Scientist: A tryptophan on one of the target's strands draws more of the binder's residues than anything else at this site. The target is a glyoxalase-like domain-containing protein from Bacteroidota: MPLGIKQTVPFLTVADTDASLRFYLDGLGFSIVHEWRPRGRIEWCMIRRDEGFLMMQEPAPDYTGTLPEPRGQGVVVIFLCEDALVLYHEARERNIPVSEPFVGNNLWVVSFTDPDGYRIDFESETDVPEETTYTEWLASRNSTL

The starting design is a 63-residue minibinder: ALPNEELDMADYYGNKAAELVRSKETGKLFVQLWKDGEVIEEIEVTPEQAPPTFIAMVQKMKQ

Predicted structure:
Amino acid sequence: MPLGIKQTVPFLTVADTDASLRFYLDGLGFSIVHEWRPRGRIEWCMIRRDEGFLMMQEPAPDYTGTLPEPRGQGVVVIFLCEDALVLYHEARERNIPVSEPFVGNNLWVVSFTDPDGYRIDFESETDVPEETTYTEWLASRNSTL
Amino acid sequence: ALPNEELDMADYYGNKAAELVRSKETGKLFVQLWKDGEVIEEIEVTPEQAPPTFIAMVQKMKQ
């Protein structure tokens, strides 16, 4: 019998779930699928946009230390999608910090850093030449009109 | 949720439900599978176990 992996869901430890939800819901257009409020506040939740899912959890209330460092060092969460530039435009309209898109490995790359420092990328296929930035791409489009 | 329980989370599928509940008397947490208004499976969980056990029950409910 094959293992039959259905999907992978990143599970992030966050300092403040409300701040993370402002970033992912209000900023990036995710929706809540489940939320758990054992002491009145959201302490764990699962969120989605399309078929992309994330889970996040705060440390328990009796936790007296700091969150572990480094948070997510060496890891990037990558969502492969139909058109990453759609999210770039949405982020610009909402004044969400976002790096200028560039092309790498035949993919547009749109990168975000969440409130805890986790790196979240959205990537979509393109025929635009490697290492082309969004500004260079726009300039080349205007010159070929 | 039963009368002596508070409902913390739920998801529904047809005549089934997956619930995370808390006993009002003891504070203990349980993940339950409901069918036709009756509990057919129940697992006591710690706070750390509650979210992954609930998600597993939701997946089982939708099989």

Colleague: That is the target's Trp36, with His34 and Trp44 nearby. All structures here, and all verdicts on binding, are computed rather than measured.

Scientist: In the binder, Asp8 hydrogen-bonds to Trp36, Leu29 rests against it, and Pro51 touches both target tryptophans. What is the impact of D8E, L29I and P51A?

Colleague: Predicted binding strength falls sharply. No reliable bound arrangement emerges, so contacts cannot show which substitution is responsible.

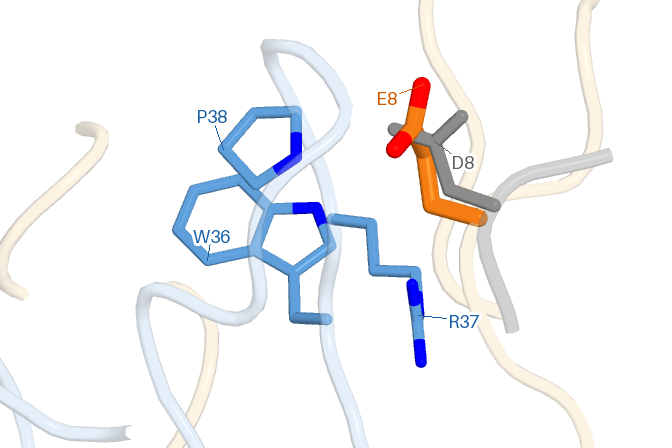
D8E beside target Trp36, Arg37 and Pro38, with the old side chain gray, the new one orange and target residues blue. Only one of the repeated predictions is pictured each time, with dashes for its possible hydrogen bonds; the discussion ignores those that don't recur across predictions.

Scientist: Consider P52I, at a binder helix position with no consistent target contact. Does it raise, lower or preserve binding?

Colleague: It raises predicted binding, and this candidate becomes the running best. Ile52 reaches the target's Phe11 and Met55, probably burying hydrophobic surface that proline leaves uncovered.

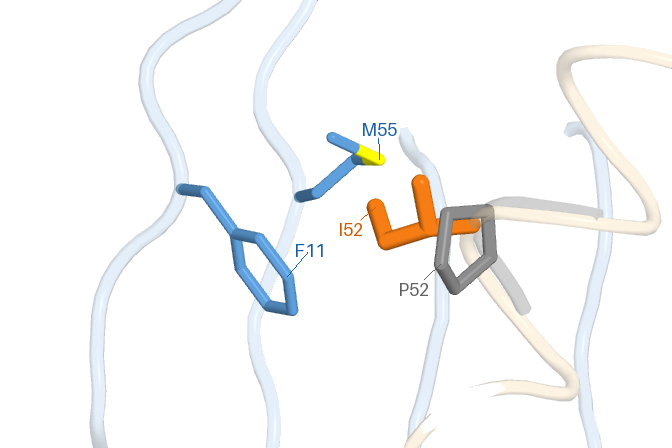
P52I beside target Phe11 and Met55.

Scientist: Do L20M, P51V and I52V strengthen binding? They alter that new contact, the proline against both tryptophans, and a strand leucine touching target Trp36.

Colleague: No, modelled binding gets much weaker, with no dependable placement of the binder. All three replacements are hydrophobic, which suggests that shape matters too.

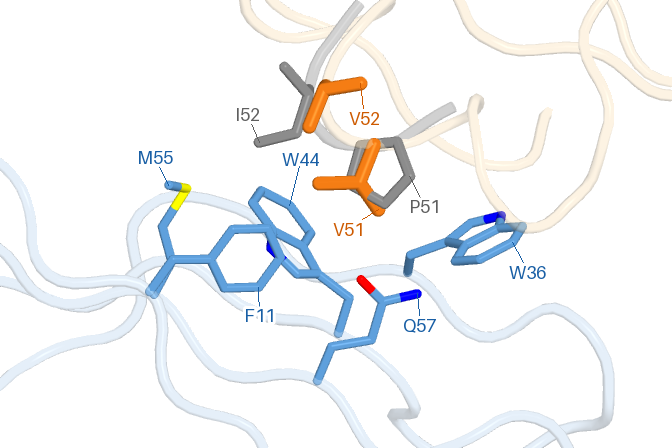
P51V and I52V among target Phe11, Trp36, Trp44, Met55 and Gln57.

Scientist: What effect do D8E and E48S have? Asp8 bonds to target Trp36, while the binder's Glu48 has no regular partner on the target.

Colleague: Computed binding strength increases, and both join the running best. Glu8 keeps the hydrogen bond, and Ser48 bonds to target Asp62 through backbone and side chain. The binder's Thr46 also bonds to Asp62, and its Pro47 gains a backbone bond to target Gln57 and contact with Pro61, although Ile52 leaves target Met55. Replacing an acid with a small hydroxyl plausibly lets the helix start approach Asp62, but neither substitution is tested alone.

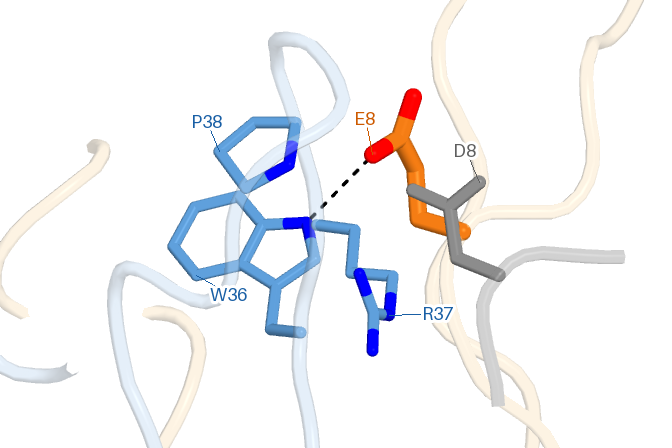
D8E near target Trp36, Arg37 and Pro38.

Scientist: Take D11A, Y13E and F54W. Asp11 on the first strand and Phe54 on the helix touch target His34, while Tyr13 has no lasting contact. Does binding rise, fall or hold?

Colleague: It rises in the prediction, and all three are carried forward. Trp54 spans the target's His34 and Trp44. Ala11 and Glu13 make no stable contact, and binder Ile55 loses one with His34. The larger ring may cover this aromatic patch better, though its share cannot be separated.

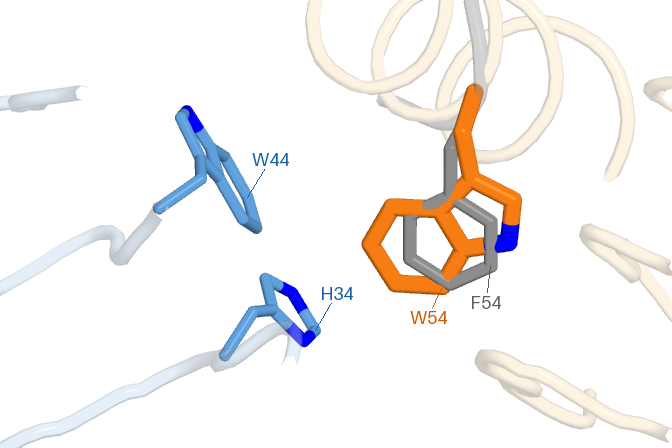
F54W beside target His34 and Trp44.

Scientist: Do M9L, A50D and P51Q tighten binding? Met9 lies against target Glu35, Trp36 and Trp44, Ala50 against Trp36, and Pro51 now against Gln57 and both tryptophans.

Colleague: No, binding is expected to be far weaker, and no convincing complex forms. Polar groups may be poorly tolerated against those rings.

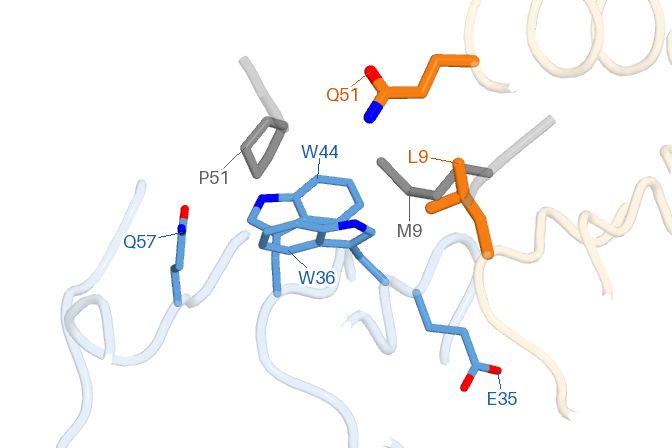
M9L and P51Q with target Glu35, Trp36, Trp44 and Gln57.

Scientist: How do M9A and T46I affect binding? They replace that same methionine and the loop threonine bonded to target Asp62.

Colleague: Predicted strength drops steeply. Ala9 reaches only target Trp36, and Ile46 touches Asp62 without a hydrogen bond. Either loss could matter, as could binder Arg22 approaching the like-charged target Arg39. New contacts from Glu8 to target Pro38 and Ile55 to target His34 apparently cannot compensate.

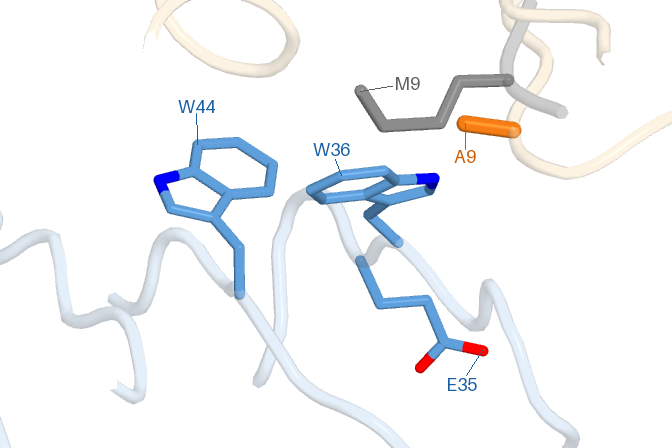
M9A beside target Glu35, Trp36 and Trp44.

Scientist: Consider L20V, L29F and Q59R. Both strand leucines lean on target Trp36, while Gln59 in the helix has no steady partner. Which way does binding go?

Colleague: Far down, by the computation. Phe29 still meets Trp36, as Glu8 now does, but Val20 only grazes it. Arg59 merely brushes target Gln7 and Val9, and Met9 loses target Glu35. The fit around the tryptophan may be distorted.

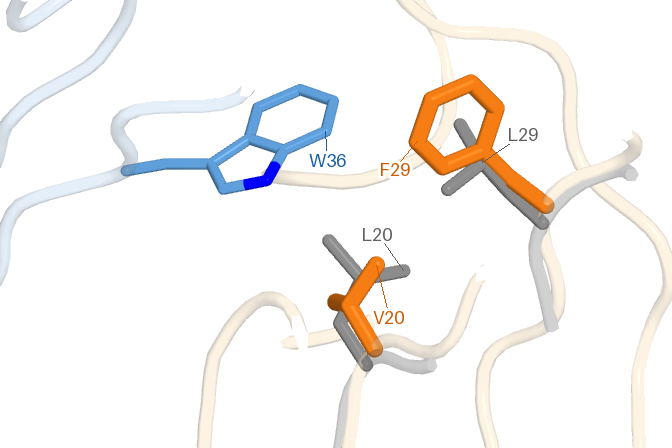
L29F and L20V around target Trp36.

Scientist: Does P51Y alone strengthen binding, replacing the proline against target Trp36, Trp44 and Gln57?

Colleague: No, predicted binding is much weaker, with no credible docked position. Tyrosine is probably too bulky for that space.

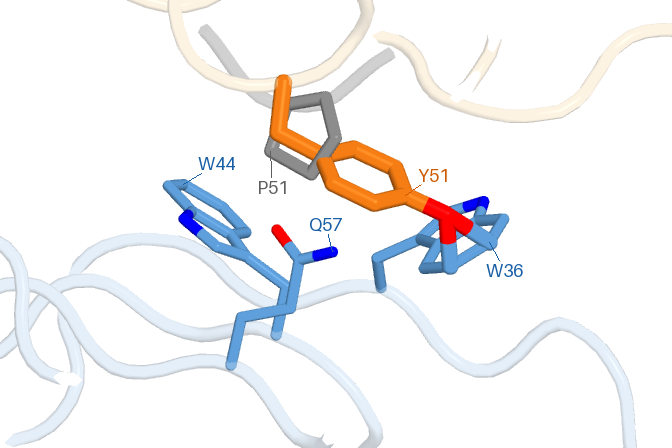
P51Y beside target Trp36, Trp44 and Gln57.

Scientist: What is the impact of P47M, S48Y and W54Q? Pro47 and Ser48 hold the helix start against target Gln57, Pro61 and Asp62, and Trp54 covers target His34 and Trp44.

Colleague: Modelled strength decreases greatly, and the binder's placement becomes uncertain. The candidate may disrupt both the polar anchor and the aromatic contact.

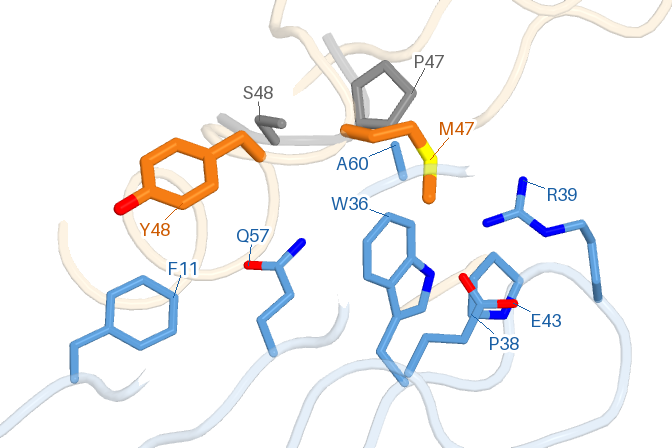
P47M and S48Y amid target residues including Phe11, Trp36, Gln57 and Ala60.

Scientist: Take P51I, again at the proline touching the target's tryptophans and Gln57. Does it raise, lower or preserve binding?

Colleague: It lowers predicted binding severely. Ile51 contacts both tryptophans and target Phe11, but Pro47 loses its bond to target Gln57, and Ile55 trades target Trp44 for Met55. The larger residue seems to shift the helix, so an added contact can cost others nearby.

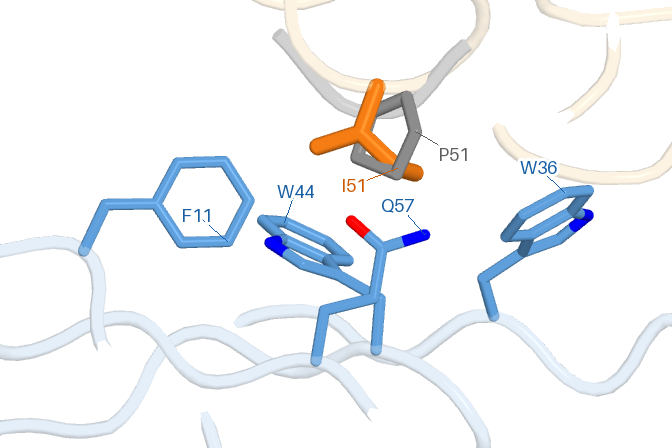
P51I among target Phe11, Trp36, Trp44 and Gln57.

Scientist: Do E8L, M9F and S48R improve binding? Glu8 bonds to target Trp36, Met9 touches Glu35 and both tryptophans, and Ser48 bonds to target Asp62.

Colleague: No, computed binding is far weaker, without a trustworthy complex to inspect. Leucine's side chain cannot hydrogen-bond, and the other two may crowd their sites.

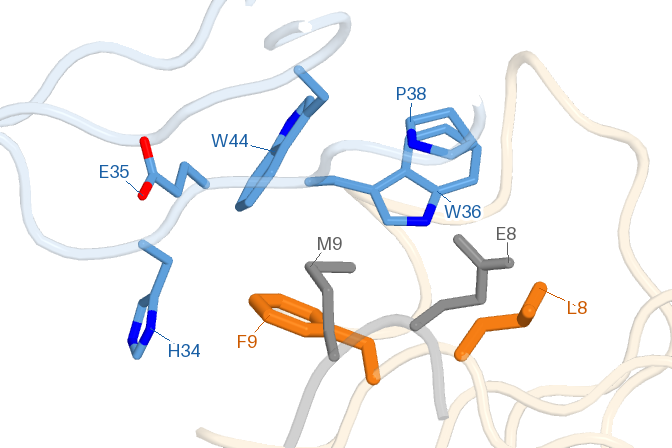
M9F and E8L near target His34, Glu35, Trp36, Pro38 and Trp44.

Scientist: What does S48E do alone? It restores the starting residue where serine bonds to target Asp62.

Colleague: Expected binding strength falls a long way. Glu48 only skims target Gln57, and both it and Thr46 now lack bonds to Asp62. This isolates serine's value, and suggests that a long acidic side chain suits the acidic loop poorly.

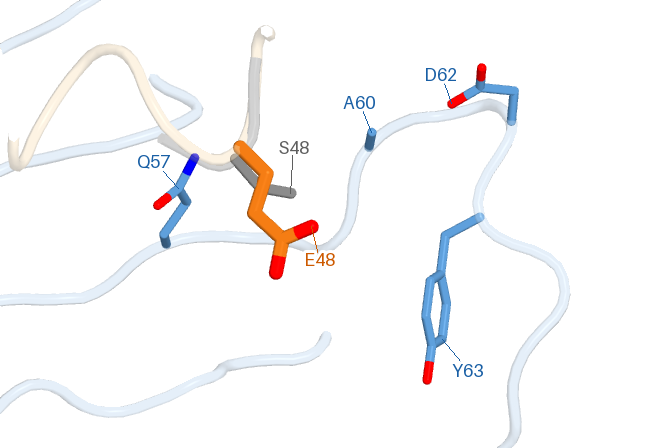
S48E beside target Gln57, Ala60, Asp62 and Tyr63.

Scientist: Consider T46E, P51Y and I52M, whose old residues contact the target's Asp62, tryptophan pair and Phe11, respectively. Does binding rise, fall or hold?

Colleague: It falls heavily in the prediction, leaving no well-defined binding mode. P51Y does that alone, so the other two are hard to judge.

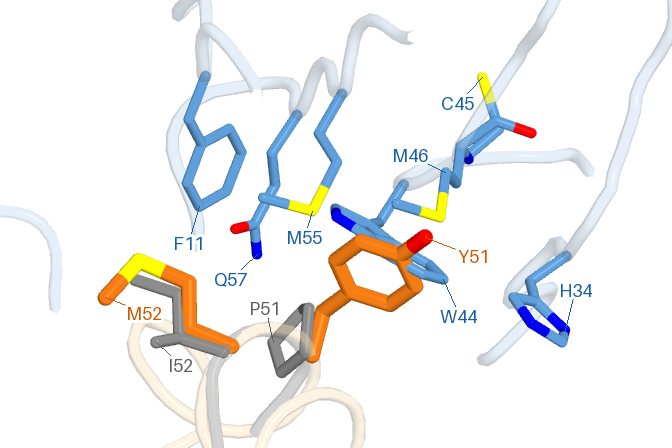
P51Y and I52M, laid onto the earlier design's pose, with target residues including Phe11, Trp44, Met55 and Gln57.

Scientist: Do I52N and W54Q strengthen binding? Ile52 meets target Phe11, and Trp54 meets target His34 and Trp44.

Colleague: No, modelled binding weakens greatly, and the binder finds no reliable seat. Polar amides are probably poor replacements for hydrophobic surface against these rings.

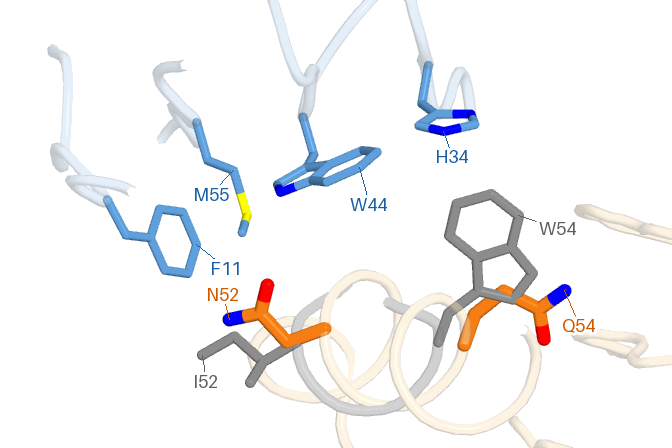
I52N and W54Q with target Phe11, His34, Trp44 and Met55.

Scientist: What is the effect of L29F, P51V and I55R? Leu29 touches target Trp36, Ile55 touches target Trp44, and Pro51 touches both.

Colleague: Predicted strength decreases sharply, with no clear bound geometry. Losing the proline may suffice, and arginine could add the cost of burying a charge.

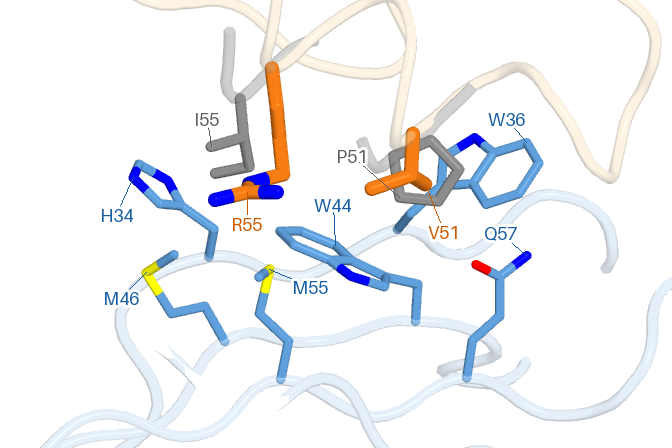
P51V and I55R near target residues including His34, Trp36, Trp44 and Met55.

Scientist: Which design comes out best overall?

Colleague: The one carrying D8E, D11A, Y13E, E48S, P52I and F54W. It has a confidently modelled interface and is predicted to bind far better than the start: ALPNEELEMAAYEGNKAAELVRSKETGKLFVQLWKDGEVIEEIEVTPSQAPITWIAMVQKMKQ

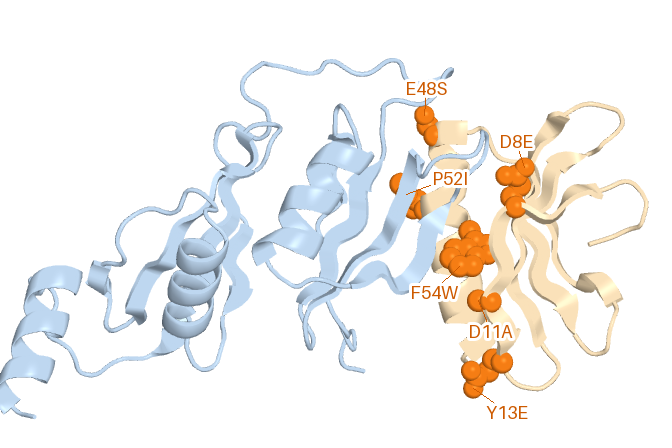
The whole final complex, with the target pale blue, the binder pale orange and side chains that differ from the start as orange spheres.

Scientist: So what does this target want from a binder?

Colleague: The predictions favor a close hydrophobic fit around its aromatic residues. The binder's Met9, Leu20, Leu29, Ala50 and Pro51 surround target Trp36, with Glu8 supplying a hydrogen bond. Compact Pro51 stands out: every candidate replacing it fares far worse, though only tyrosine and isoleucine are tested alone. Along the helix, they favor isoleucine at 52 against target Phe11, a large aromatic at 54 across target His34 and Trp44, and an aliphatic residue at 55 against Trp44.

At the target's Asp62 loop, they favor small hydroxyl side chains at binder positions 46 and 48, flanking Pro47 and its backbone bond to target Gln57. They argue against glutamate at 48 and extra bulk at 51. Less certainly, since those substitutions come in groups, they also disfavor shortening Met9 or Leu20 and placing polar side chains where the helix meets the target's rings.